Interviewer: What surface does this antibody Fv cover?

Designer: It covers several strands and the neighbouring acidic loops of a PKD domain from human dyslexia-associated protein KIAA0319. Every structure and outcome we discuss is computed rather than measured.

Interviewer: The target sequence is: RARAGGRHVLVLPNNSITLDGSRSTDDQRIVSYLWIRDGQSPAAGDVIDGSDHSVALQLTNLVEGVYTFHLRVTDSQGASDTDTATVEVQPD

The starting Fv, numbered sequentially along each chain, is: VH: QVQLVQSGAEVKKPGASVKVSCKAFGYTFTDYIMHWVRQAPGQGLEWVGWIFPLYGTTRYAQKFQGRVTMTRDTSISTAYMELSRLRSDDTAVYYCARNKSPSRGYYFGYWGQGTMVTVSS VL: DIQMTQSPSSVSASVGDRVTIACQASQSIYNYLNWYQQRPGKAPQLLIYKASKLQSGVPSRFSGSGSGTDFTLTINSLQPEDFATYYCQQSYQGPLTFGGGTKLEIK

What does heavy-chain proline 102 to methionine do?

Designer: The proline rests on target Ile36 and makes a backbone hydrogen bond with Arg37. Computed binding goes down sharply. The mutant cannot be placed reliably, so I can only infer that a long side chain fits poorly here.

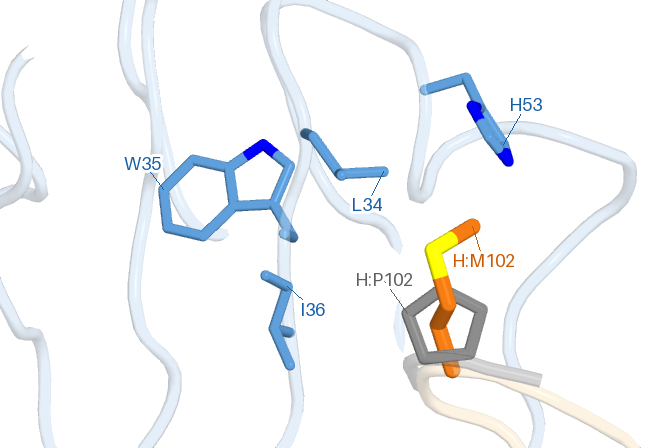
Heavy-chain proline 102 to methionine, with the old side chain gray, the new one orange, and target Leu34, Trp35, Ile36 and His53 blue. The close-ups each come from a single predicted structure, whose polar contacts are dashed; the description keeps to bonds found in a majority of the models.

Interviewer: And light-chain tyrosine 30 to tryptophan?

Designer: The tyrosine lies against target Val63. The mutation is predicted to be neutral relative to the parent, meaning the best design so far. Tryptophan finds no lasting contact, which suggests the Val63 contact is dispensable here.

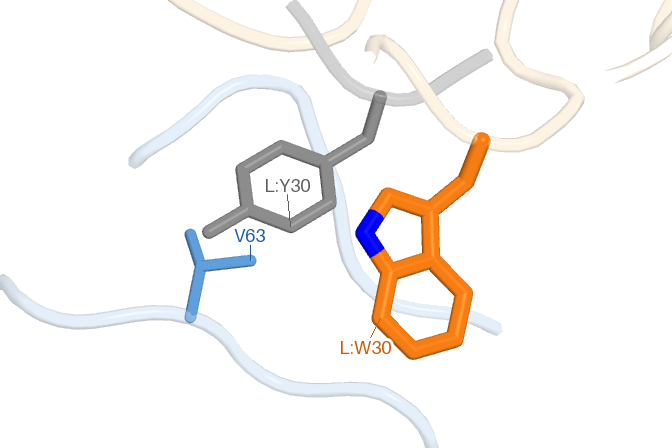
Light-chain tyrosine 30 to tryptophan, beside target Val63.

Interviewer: What about light-chain tyrosine 92 to phenylalanine?

Designer: This tyrosine also touches target Val63, and its backbone bonds to that of Ala43. Computed binding holds level. Phenylalanine keeps Val63 without the backbone bond, so the hydroxyl seems unnecessary.

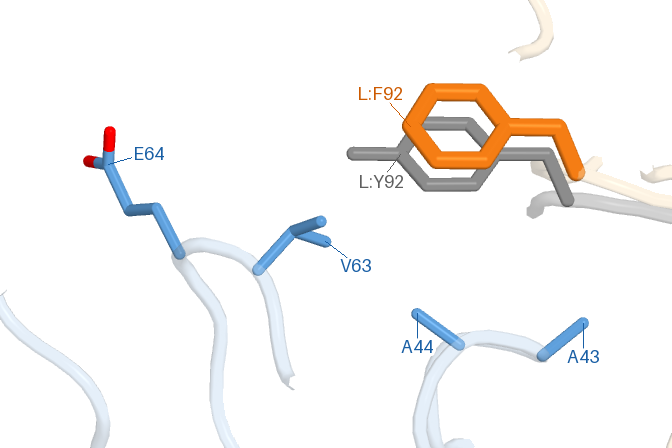
Light-chain tyrosine 92 to phenylalanine, near target Ala43 and Val63.

Interviewer: Suppose that comes with heavy-chain tyrosine 55 to leucine?

Designer: Heavy-chain Tyr55 leans on target His70 and hydrogen-bonds to Thr82. The pair is predicted to be neutral. Leucine retains His70, and the phenylalanine now keeps both Val63 and Ala43, so nonpolar replacements apparently suffice.

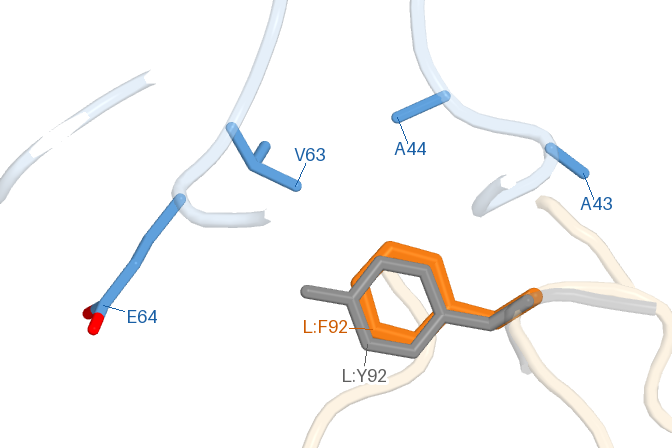
Light-chain tyrosine 92 to phenylalanine, with target Ala43, Ala44, Val63 and Glu64.

Interviewer: How about heavy-chain phenylalanine 52 to methionine with light-chain tyrosine 30 to arginine?

Designer: The phenylalanine sits against target Ile36 and His70, the tyrosine against Val63. This design comes out ahead in the prediction and becomes the parent. Methionine meets target Asp38, and arginine bonds to the backbone of Asn61. Heavy-chain Arg104 also gains a salt bridge to target Asp49, while the light chain loses contacts with Ala43. The new polar contacts may help, but neither mutation can be credited alone.

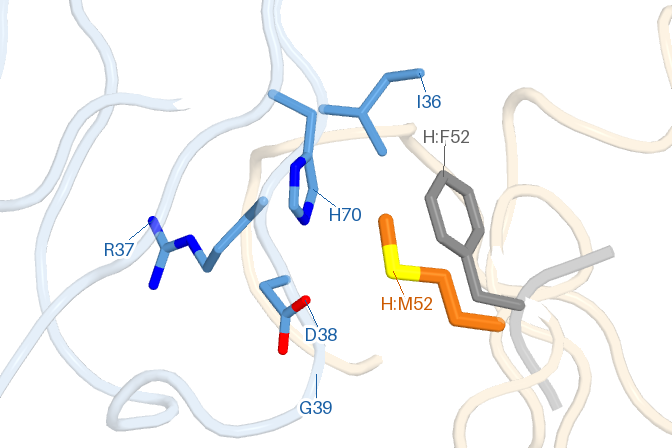
Heavy-chain phenylalanine 52 to methionine, near target Ile36, Asp38 and His70.

Interviewer: What does heavy-chain tyrosine 55 to leucine do by itself?

Designer: In this parent, the tyrosine both touches and hydrogen-bonds to target His70. Computed binding stays about the same. Leucine preserves only the packing, so the hydrogen bond probably adds little.

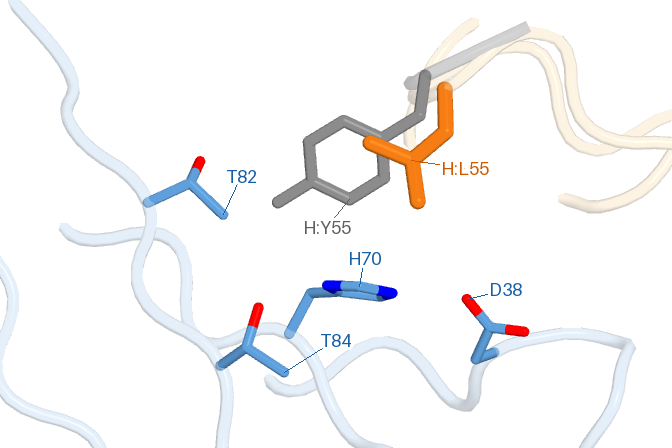
Heavy-chain tyrosine 55 to leucine, near target Asp38 and His70.

Interviewer: And heavy-chain proline 102 to glutamine?

Designer: The proline nestles against target Leu34 and Ile36, with its backbone bonded to Arg37. The mutant is expected to be a much weaker binder. No dependable bound structure emerges. Glutamine is polar and methionine is not, so their shared length is the likelier problem.

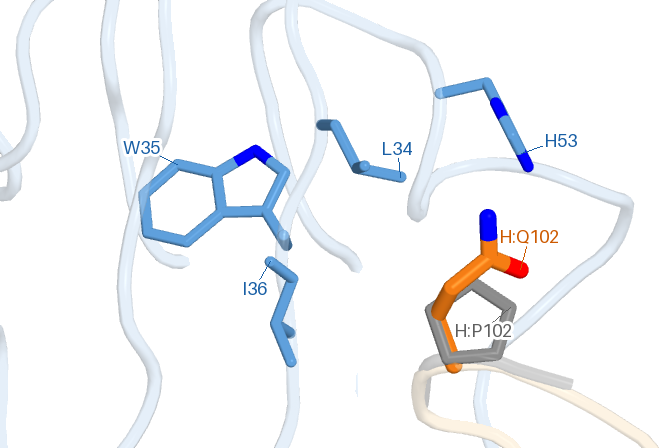
Heavy-chain proline 102 to glutamine, near target Leu34, Trp35 and Ile36.

Interviewer: What happens with light-chain glycine 94 to tryptophan?

Designer: The glycine has no consistent partner on the target. The predicted effect is large and positive, and the mutation is carried forward. Tryptophan covers target Ala43 and hydrogen-bonds to the backbone of Ser41. Its indole offers a broad face and an NH donor, which plausibly suit a loop of small residues with accessible backbone.

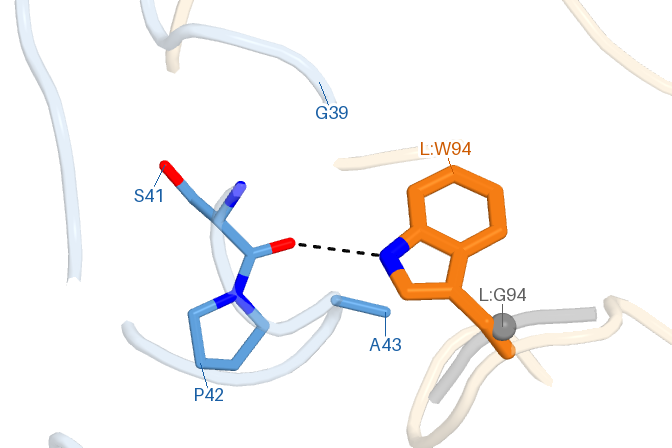
Light-chain glycine 94 to tryptophan, beside target Ser41, Pro42 and Ala43.

Interviewer: And heavy-chain tyrosine 106 to asparagine?

Designer: Here the tyrosine lies against target Arg37 and Ala43. Computed binding goes up slightly, making this the parent. Asparagine only grazes Ala43, so the contacts do not explain the gain.

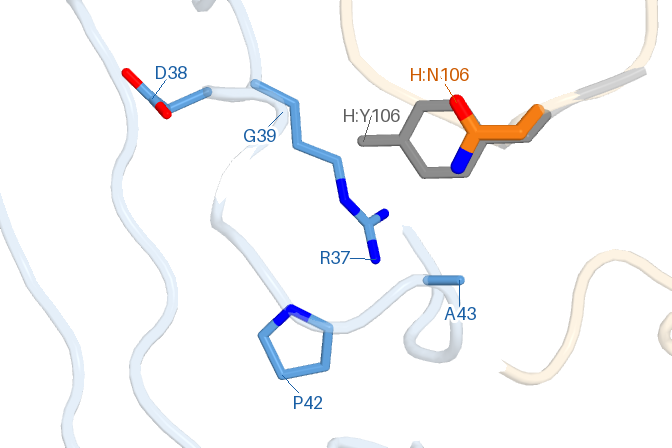
Heavy-chain tyrosine 106 to asparagine, near target Arg37 and Ala43.

Interviewer: What about heavy-chain tyrosine 55 to aspartate?

Designer: The tyrosine still touches and bonds to target His70. This mutation is predicted to be deleterious. Aspartate gives up His70 and puts a negative charge near target Asp38. Since leucine is tolerated, repulsion and lost packing are likelier causes than the missing hydrogen bond.

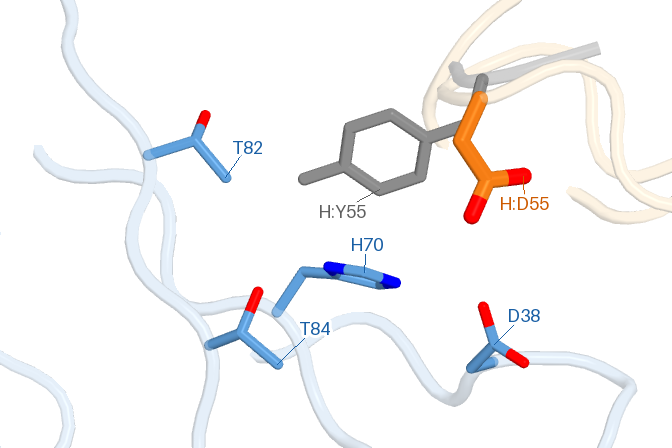
Heavy-chain tyrosine 55 to aspartate, near target Asp38 and His70.

Interviewer: How does light-chain arginine 30 to glycine fare?

Designer: The arginine bonds to the backbone of target Asn61. The trial comes out level in the prediction. Glycine makes no stable contact, while light-chain Lys53 gains a salt bridge to target Asp49. Either that compensates or the arginine contributes little.

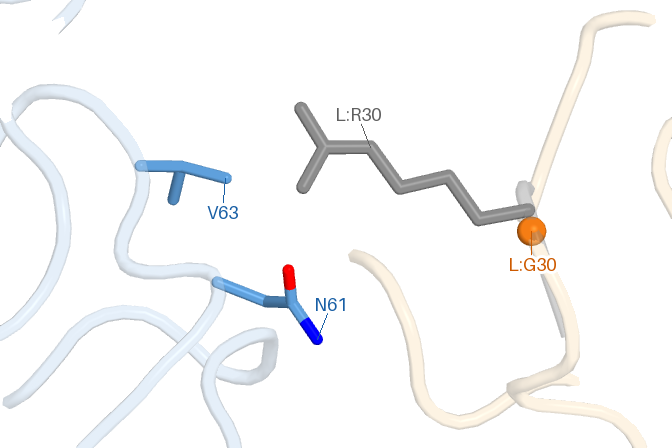
Light-chain arginine 30 to glycine, near target Asn61 and Val63.

Interviewer: And heavy-chain proline 102 to serine?

Designer: The proline contacts target Leu34, Ile36 and the Arg37 backbone. Serine is predicted to be neutral. It keeps Ile36 and the Arg37 bond, and adds a hydrogen bond to the backbone of Trp35. Although the parent differs from those in the earlier trials here, this suggests that small size matters more than the proline ring.

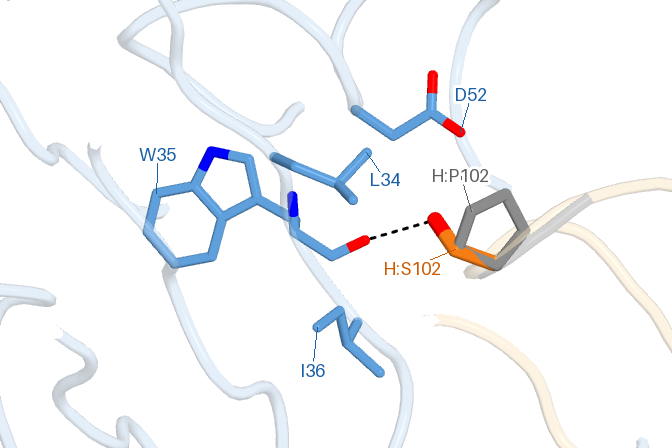
Heavy-chain proline 102 to serine, near target Leu34, Trp35 and Ile36.

Interviewer: What if heavy-chain tyrosine 55 to leucine accompanies light-chain tryptophan 94 to tyrosine?

Designer: The old tyrosine engages target His70, and the tryptophan engages Ser41 and Ala43. Computed binding hardly moves. Leucine only brushes Asp38 and His70, while the new tyrosine covers Ala43 without the Ser41 bond. Aromatic cover may therefore be what counts at light-chain 94.

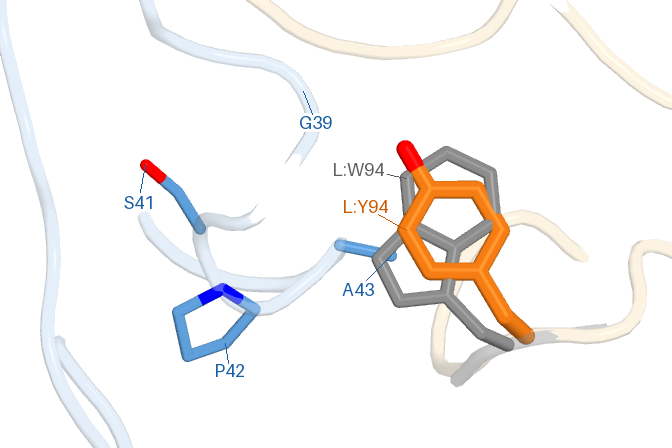
Light-chain tryptophan 94 to tyrosine, beside target Ser41 and Ala43.

Interviewer: And heavy-chain aspartate 31 to glutamine?

Designer: The aspartate touches target Leu34 and Ile36 and forms a salt bridge with Arg72. The predicted effect is negligible. Glutamine keeps the packing without the bridge, perhaps because that charge pair barely repays the cost of shedding water.

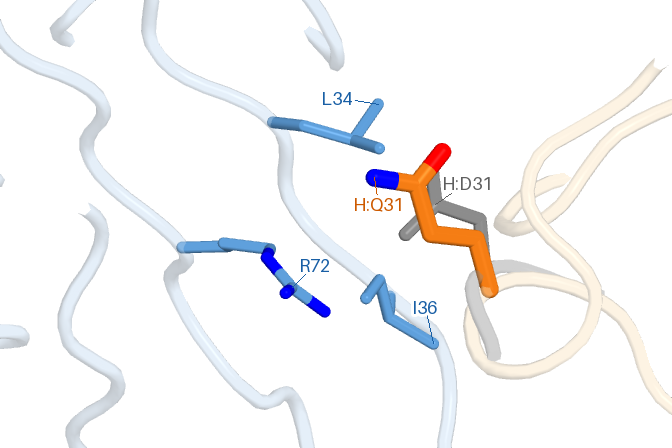
Heavy-chain aspartate 31 to glutamine, near target Leu34, Ile36 and Arg72.

Interviewer: What does light-chain glutamine 93 to phenylalanine do?

Designer: The glutamine just skims target Ala43. Computed binding is essentially unchanged. Phenylalanine also only skims it, so this position seems poorly placed to use a ring.

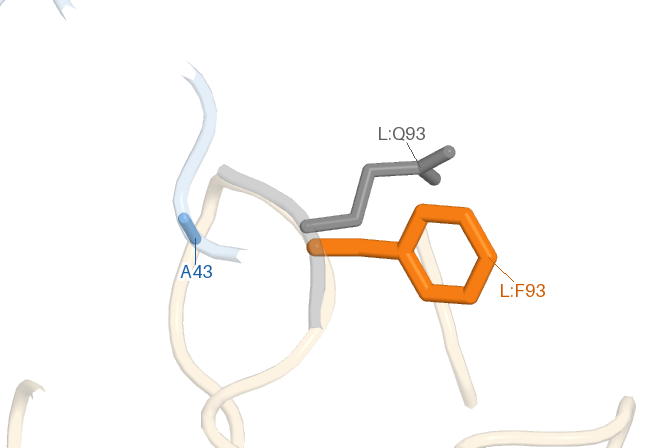
Light-chain glutamine 93 to phenylalanine, near target Ala43.

Interviewer: How about heavy-chain methionine 52 to asparagine?

Designer: The methionine rests against target Asp38. The mutant comes out behind in the prediction. Asparagine hydrogen-bonds to Asp38, but heavy-chain Leu54 loses target His70, and heavy-chain Asp31 loses target Leu34. A short polar group probably cannot replace nonpolar bulk here, even with a new bond.

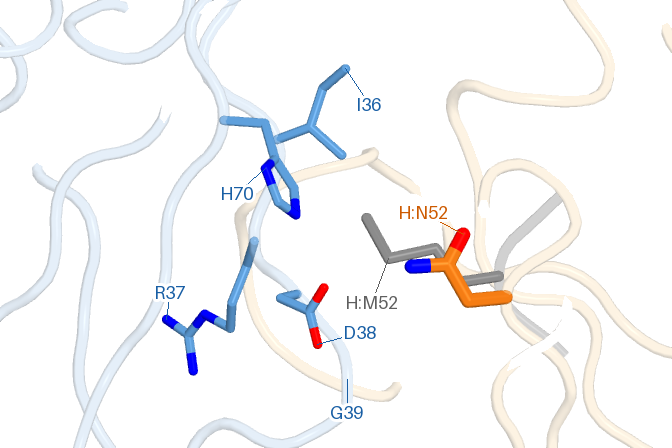
Heavy-chain methionine 52 to asparagine, near target Ile36, Asp38 and His70.

Interviewer: And heavy-chain methionine 52 to phenylalanine with heavy-chain tyrosine 55 to leucine?

Designer: The parent's residues touch target Asp38 and His70, respectively. Together the mutations are predicted to be neutral. Phenylalanine spans Ile36, Asp38 and His70, while leucine scarcely reaches the latter two. Either large nonpolar residue seems acceptable at heavy-chain 52.

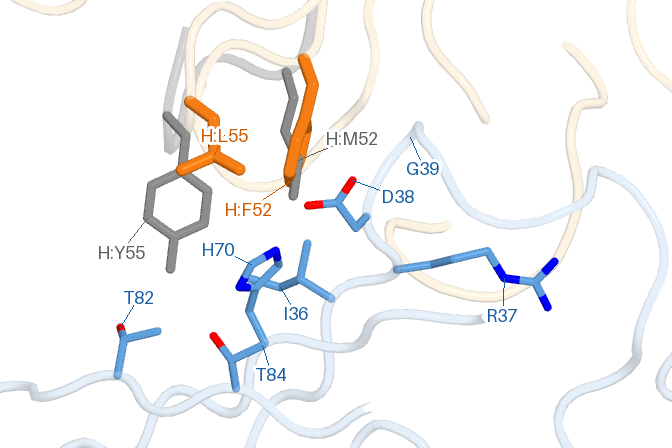
Heavy-chain methionine 52 to phenylalanine and tyrosine 55 to leucine, near target Ile36, Asp38 and His70.

Interviewer: What about heavy-chain tyrosine 55 to lysine with light-chain lysine 53 to threonine?

Designer: The tyrosine touches and bonds to target His70, while the light-chain lysine has no regular contact. The pair ties with the parent in the prediction. The new lysine lies along His70 and forms a salt bridge with Asp38, and threonine stays clear of the target. The bridge may simply replace what tyrosine provides.

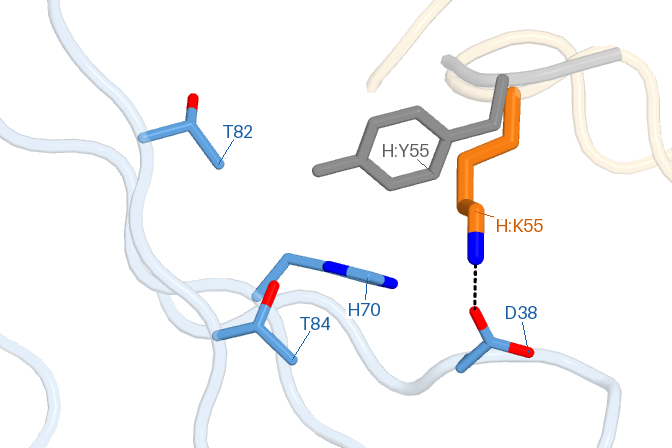
Heavy-chain tyrosine 55 to lysine, near target Asp38 and His70.

Interviewer: Which design ranks best overall?

Designer: This one does: VH: QVQLVQSGAEVKKPGASVKVSCKAFGYTFTDYIMHWVRQAPGQGLEWVGWIMPLYGTTRYAQKFQGRVTMTRDTSISTAYMELSRLRSDDTAVYYCARNKSPSRGNYFGYWGQGTMVTVSS VL: DIQMTQSPSSVSASVGDRVTIACQASQSIRNYLNWYQQRPGKAPQLLIYKASKLQSGVPSRFSGSGSGTDFTLTINSLQPEDFATYYCQQSYQWPLTFGGGTKLEIK

It carries heavy-chain Met52 and Asn106 with light-chain Arg30 and Trp94. It is expected to be a much stronger binder than the start, and its interface is modelled with confidence.

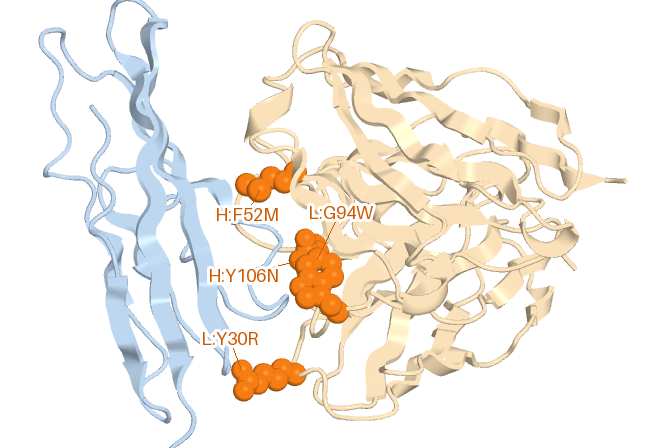
The whole final complex, with the target pale blue, the binder pale orange, and side chains that differ from the start as orange spheres.

Interviewer: So what does this target want from a binder?

Designer: The predictions favor an aromatic residue at light-chain 94 over target Ala43, and a compact proline or serine at heavy-chain 102 against target Ile36 and the Arg37 backbone. They favor nonpolar bulk at heavy-chain 52 and, slightly, asparagine over tyrosine at heavy-chain 106. Heavy-chain 55 accepts tyrosine, leucine or lysine beside target His70.

In the modelled complex, heavy-chain Arg104 pairs with target Asp49 and Asp52, and light-chain Lys50 with target Asp46, though no trial changes either residue. Heavy-chain 31 and light-chain 30, 92 and 93 appear permissive.

The predictions disfavor long side chains at heavy-chain 102, a short polar one at heavy-chain 52, and a negative charge at heavy-chain 55 next to target Asp38.